Target: pyocin immunity protein from Pseudomonadota

Target sequence: MILTIEKLATYLGRDASILLADLPFKNWVFERYLDVDLKKPLIDYVFTQDGMDFVSDGDDKVNTIFLYSDELRYFRAAVHDMPLTSSRQEVIAHLGTPSKRGGKISDPILGEYGAWDRFTCSGYTIHIEYRIDVDIIKKVSLMRADVVP

Starting minibinder sequence: MEDLFAGVDDASLKRFAKYLRKNLGLGPLEIAKHGKKAIAVVRISDGKKTADEALEEVRRRGFDLTDEEVEILKEVYRQFKFWRRIPFFE

The predicted pose of the binder on its target:
Amino acid sequence: MILTIEKLATYLGRDASILLADLPFKNWVFERYLDVDLKKPLIDYVFTQDGMDFVSDGDDKVNTIFLYSDELRYFRAAVHDMPLTSSRQEVIAHLGTPSKRGGKISDPILGEYGAWDRFTCSGYTIHIEYRIDVDIIKKVSLMRADVVP
Amino acid sequence: MEDLFAGVDDASLKRFAKYLRKNLGLGPLEIAKHGKKAIAVVRISDGKKTADEALEEVRRRGFDLTDEEVEILKEVYRQFKFWRRIPFFE
């Protein structure tokens, strides 16, 4: 299966079942959970062994897709238009100028986060967080445009 | 537990209040009333607990929770679990 960021973004706003039926995800094991008491429910799909999570809304429409590239979790398929091993410079060469960016954040309540770049695309947003010690991708988040505050 | 508030300063409190307002729509009165318990819930979760488990730990650490607070804190925790994966501090 040849995946691209653009291909992955096509799942946003669609039934989770569409993503789950496509290769390579069809062959991957996931855990699904929903908190029934949540006023605005989110359904979490966790692919622990394959370095991906995605979240859907109460209608099971895909809201956000997370692709990991760190020591503990890494996405188990190649992303051909932007390899998840890319440096920050390579990300910018591929995606162009970020619409927003930030440095490392260490917050005693909200946690610790690497530097990041955000890209506004047609109908979706790409958020790229880099590793703490080196400007190499740690995590990519693909989000519906209406999710990003 | 005092460890839950270790390192908390004015800047972190302001960012967290902004988080509660922006993502949960809480006003200043609600933030003042529930903010300390909201911090506790967020700090003990580390993203691994269910909402019920997180609130049980908050109770175990000596916080009394009204029925209203249980509802608010579950929403705080659920939103934090989601948004922790996409930090958008400004």

Every structure and effect described here was predicted, and none was measured.

The first variant carried Pro87Gly, in the binder loop after helix 4, where the proline had rested against the target's Tyr113. The mutation was predicted to stabilize the complex greatly. Gly87 only grazed target Tyr113, His127 and Glu129, but binder Arg84 now met target Tyr113 and binder Phe88 reached target Trp116, while some helix 4 contacts were lost. Glycine's flexibility probably let the neighboring residues settle better. This variant became the template, the design on which further mutations were made.

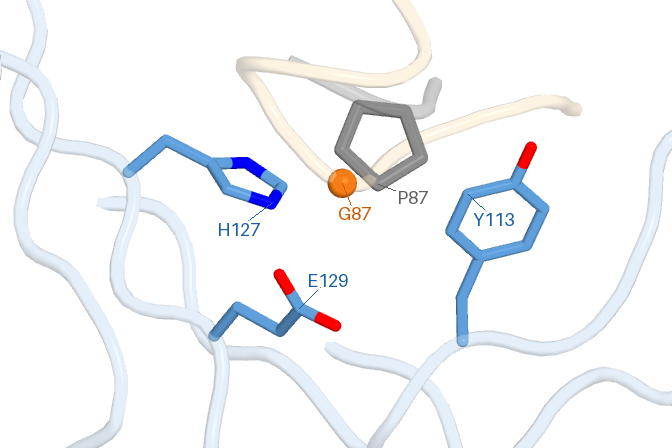
Pro87Gly, with the old side chain in gray, the new residue in orange, and target Tyr113, His127 and Glu129 in blue. Dashes in these pictures mark polar contacts in a single prediction; the text goes by what most predictions agree on, which may be fewer bonds.

Phe16Met/Asp52Ser replaced a helix 1 ring lying against target Ile109 and Leu110, and a helix 3 acid close to the like-charged target Asp37. The pair was predicted to be harmless but no improvement, so the template stayed. Ser52 hydrogen-bonded to Asp37, while Met16 kept Ile109 and lost Leu110. Relief of charge repulsion may have offset poorer hydrophobic packing.

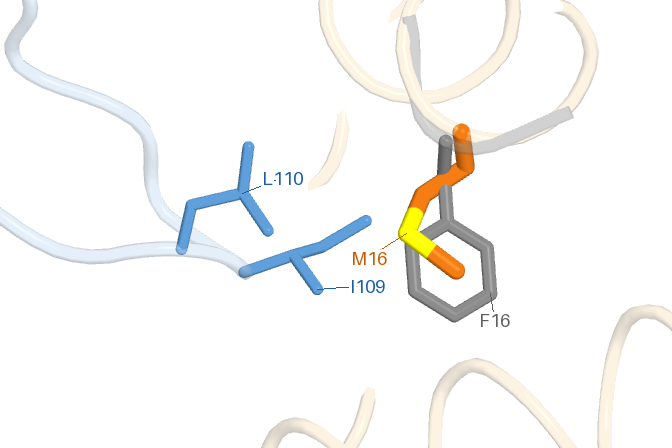
Phe16Met beside target Ile109 and Leu110.

Next came Val8Met/Arg43Trp. Val8, in a binder loop, had touched target Ile109, and Arg43, on helix 2, had lain against target Pro108 and Ile109 while hydrogen-bonding to the Pro108 backbone. The prediction was a strongly destabilized complex. Met8 still reached Ile109, but Trp43 merely brushed Pro108. Losing the arginine's hold was a plausible cause, though the longer methionine may have contributed.

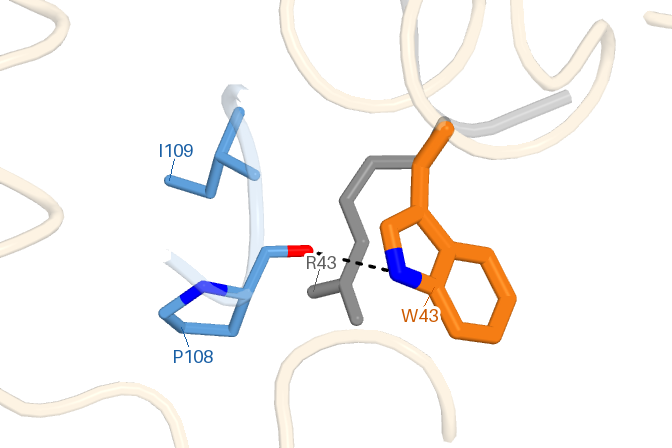
Arg43Trp with target Pro108 and Ile109.

In Phe80Tyr/Phe88Ile, the helix 4 phenylalanine had contacted target Leu110, and the one in the binder's tail had nestled against target Trp116, Arg118 and His127. Together the mutations were predicted to be harmful. Tyr80 added a hydrogen bond to the Leu110 backbone, but Ile88 retained only His127. A small branched side chain probably could not span the surface that the ring had covered.

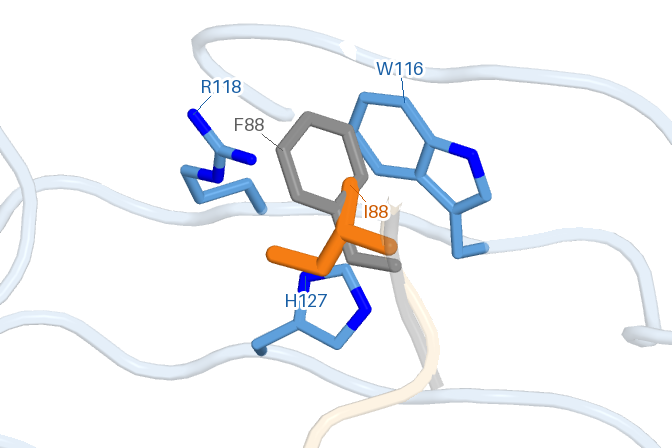
Phe88Ile with target Trp116, Arg118 and His127.

Ile39Leu moved the branch point of a helix 2 side chain that sat against target Ile109. It was predicted to destabilize the complex. Leu39 still touched Ile109, but binder Arg15 and Arg43 lost their packing against target Leu110 and Pro108, respectively. Exact shape therefore seemed to matter here, beyond hydrophobicity.

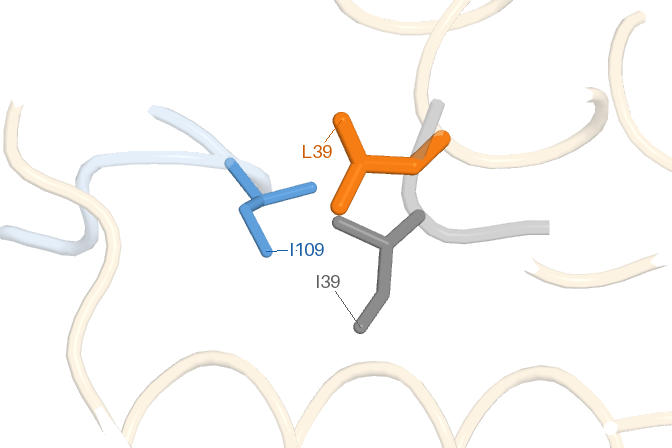
Ile39Leu next to target Ile109.

Glu75Arg reversed the charge of a helix 4 residue that had only skimmed target Leu38. This mutation was predicted to be harmful. Arg75 found no lasting partner. Amid some gains elsewhere, binder Trp83 lost target Val147, and binder Glu90 lost its salt bridge to target Lys100. The local contacts did not explain the result.

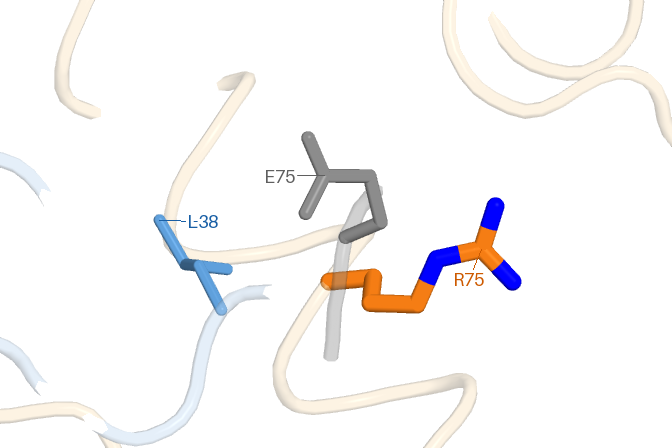
Glu75Arg with target Leu38.

Ser12Leu/Arg43Tyr changed binder residues that both touched target Pro108, the serine from helix 1 and the arginine with its hydrogen bond to the backbone. Severe destabilization was predicted. The binder could no longer be placed reliably on the target, so no new contacts could be read. Bulkier groups may have crowded Pro108, but neither mutation could be singled out.

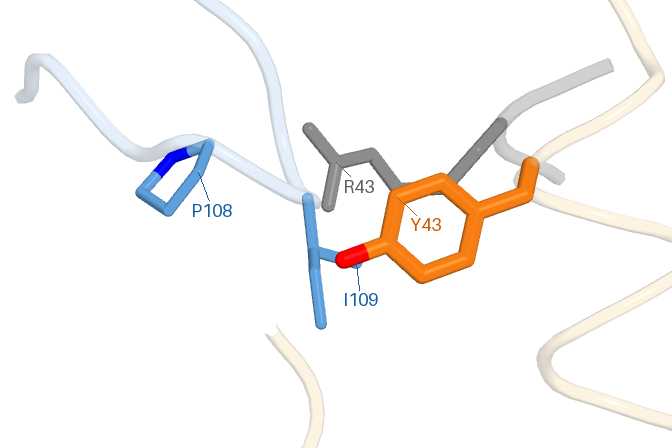
Arg43Tyr with target Pro108 and Ile109.

Glu75Arg/Gly87Leu combined the charge reversal near target Leu38 with a leucine where glycine had lightly met target Tyr113, His127 and Glu129. The combination was predicted to be very harmful. Arg75 just reached target Asp37, Leu87 made no consistent contact, and binder Arg78 came away from Leu38. Since Glu75Arg alone had cost less, leucine probably added to the damage through its bulk or reduced backbone freedom.

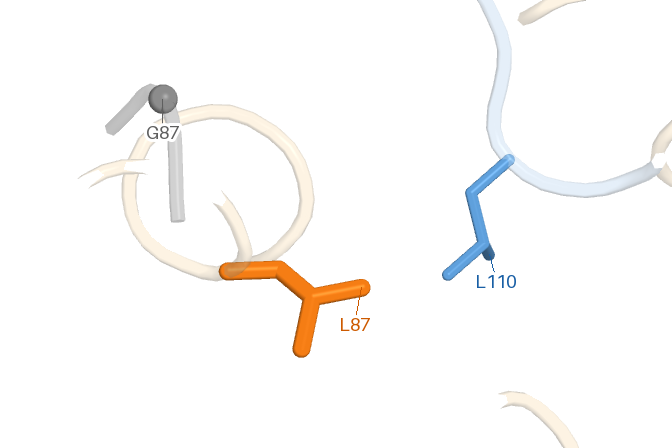
Gly87Leu with target Leu110, the old binder superimposed on the new pose.

Phe80Val shrank the helix 4 side chain that leaned on target Leu110, and it was predicted to destabilize the complex. Val80 had no persistent contact with the target, and binder Arg15 also lost Leu110. Valine was apparently too short to bridge the gap, and it is also a relatively poor helix former.

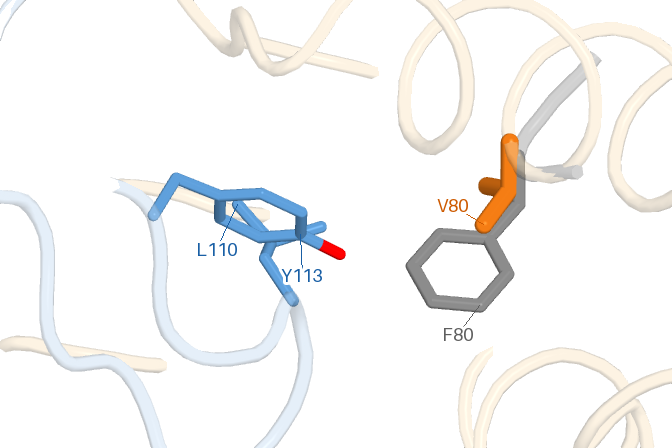
Phe80Val with target Leu110 and Tyr113.

Arg15Leu replaced a helix 1 arginine that had formed a salt bridge with target Asp107 and lain along target Leu110. The predicted effect was harmful. Leu15 touched both residues but could not pair with the charge. Putting a hydrocarbon beside a carboxylate that had lost its partner was the likely cost.

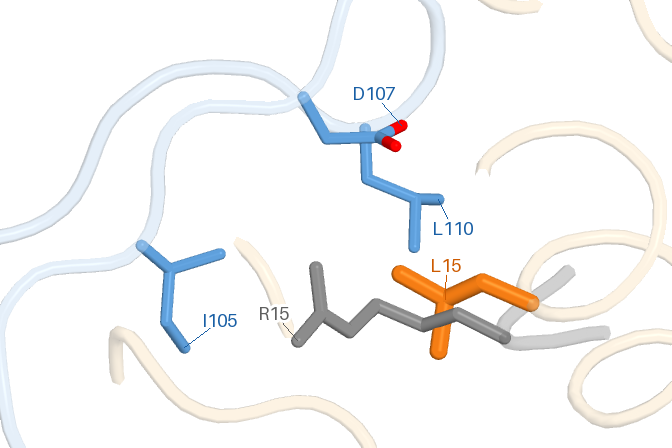
Arg15Leu with target Ile105, Asp107 and Leu110.

Phe82Tyr/Arg84Ser altered helix 4, where Phe82 had contacted target Thr64 and Val147, and Arg84 had rested on target Tyr113. This pair was predicted to be helpful and was carried forward with Gly87 as the new template. The packing survived, while Tyr82 added a hydrogen bond to Thr64 and Ser84 added one to Tyr113. Pairing hydroxyl groups with polar partners probably helped, although the share of each mutation was unknown.

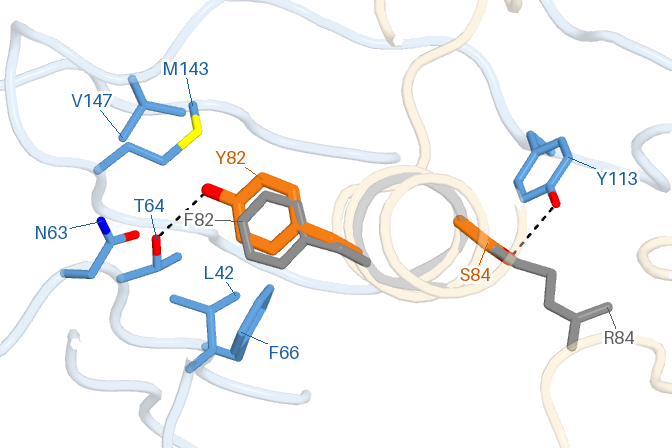
Phe82Tyr/Arg84Ser with target Leu42, Asn63, Thr64, Phe66, Tyr113, Met143 and Val147.

On that template, Ser12Arg put a long, charged side chain where serine had sat against target Pro108. It was predicted to be highly destabilizing. Yet Arg12 kept Pro108 and gained a salt bridge to target Asp107, so the contacts did not account for the outcome. Limited room was one possibility, consistent with the earlier variant containing Leu12.

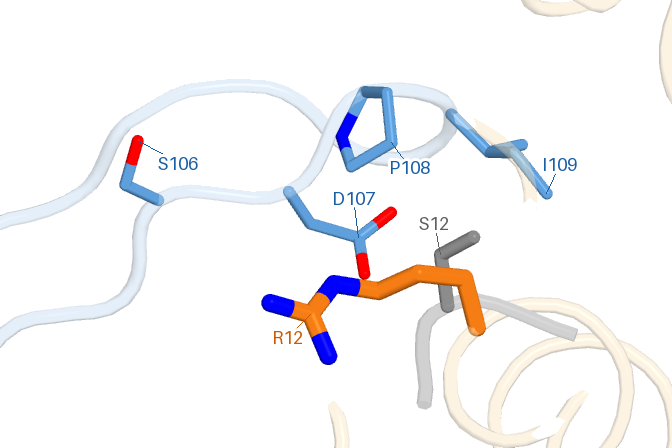
Ser12Arg with target Ser106, Asp107, Pro108 and Ile109.

Arg85Met removed a charge from helix 4. The arginine had formed a salt bridge with target Asp44, lain against target Phe66 and hydrogen-bonded through its backbone to target Lys139. The complex was predicted to be much less stable. Met85 preserved the Phe66 and Lys139 contacts but not the salt bridge, and binder Ser84 lost its hydrogen bond to target Tyr113. New salt bridges elsewhere did not compensate, suggesting that the pairing with Asp44 was especially valuable.

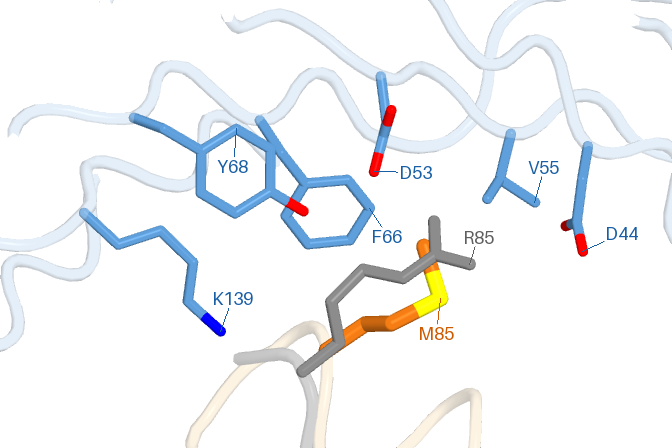
Arg85Met with target Asp44, Asp53, Val55, Phe66, Tyr68 and Lys139.

Phe80Tyr was then made alone, adding a hydroxyl to the ring beside target Leu110. It was predicted to be harmless, with no gain to carry forward. Tyr80 stayed against Leu110, so either ring seemed adequate. This also pointed to Phe88Ile as the liability in the earlier pair, though the template had since changed.

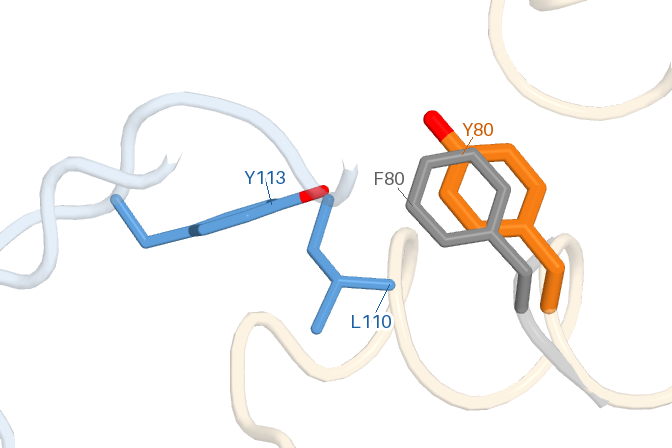
Phe80Tyr with target Leu110 and Tyr113.

Phe80Tyr/Tyr82Trp repeated that mutation and enlarged the binder ring that had hydrogen-bonded to target Thr64 and touched target Val147. Predicted stability was essentially unchanged, and the template was kept. Tyr80 held on to target Leu110, while Trp82 still lay against Thr64 but traded the hydrogen bond and Val147 for target Phe66. The new aromatic packing may have balanced those losses.

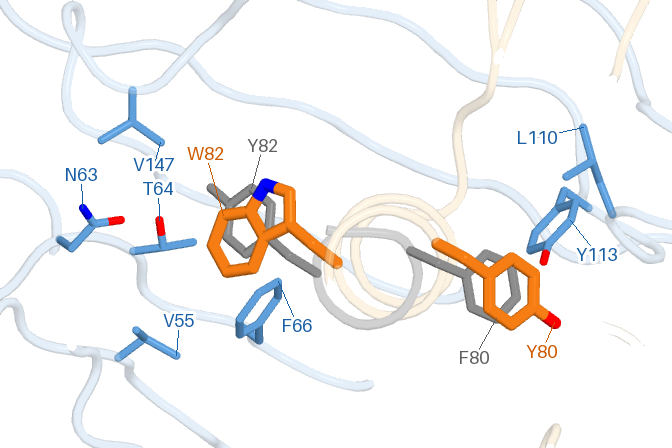
Phe80Tyr/Tyr82Trp with target residues including Thr64, Phe66, Leu110 and Val147.

Val8Glu introduced an acid at the binder loop position that touched target Ile109. It was predicted to be severely harmful. Glu8 remained against Ile109, but binder Arg43 lost its contact there. Partly burying a charge against a hydrophobic side chain was probably costly, and the earlier variant containing Met8 hinted that extra length might be unwelcome too.

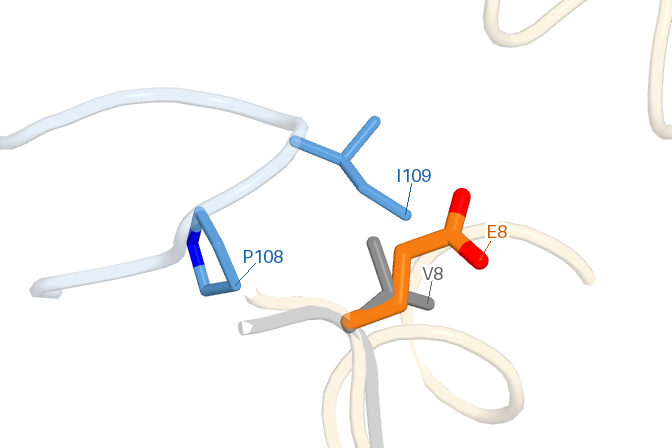
Val8Glu with target Pro108 and Ile109.

The best design overall was Phe82Tyr/Arg84Ser/Pro87Gly, which had a confidently modelled interface and was predicted to form a far more stable complex than the starting binder.

Final sequence: MEDLFAGVDDASLKRFAKYLRKNLGLGPLEIAKHGKKAIAVVRISDGKKTADEALEEVRRRGFDLTDEEVEILKEVYRQFKYWSRIGFFE

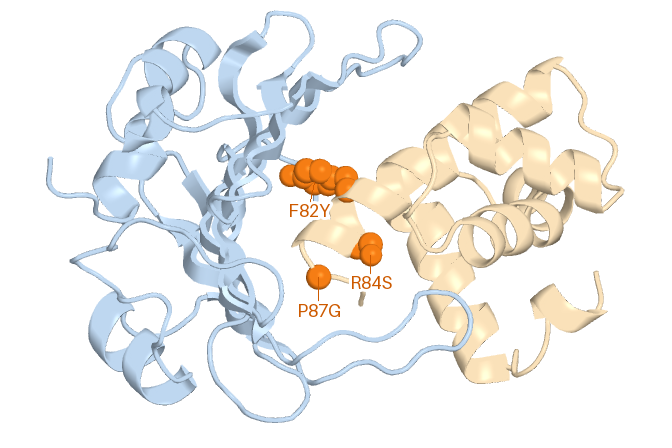
The whole final complex, with the target in pale blue, the binder in pale orange and the mutated positions as orange spheres.

Taken together, the predictions favored a binder that held two regions of the target. Around the target loop from Asp107 to Leu110, they favored a closely fitted hydrophobic pocket of binder Val8, Phe16, Ile39, Val42 and either Phe80 or Tyr80. At its rim, binder Arg15 paired with target Asp107, binder Arg43 bonded to the backbone of target Pro108, and binder position 12 stayed small.

Across the target's strands and adjoining loops, they favored binder Arg85 opposite target Asp44 and, probably, a ring at binder position 88 against target Trp116, Arg118 and His127. Binder Trp83, Ile86 and Phe89 supplied further packing but were never varied. Glycine at binder position 87 gave the largest predicted gain, and Tyr82 with Ser84 added to it, with tryptophan also tolerated at 82. The changes to avoid in the binder, by these predictions, were replacing Arg15 or Arg85, adding bulk near target Pro108, placing an acid at 8 or an arginine at 75, reshaping Ile39, shrinking the rings at 80 or 88, and putting proline or leucine at 87.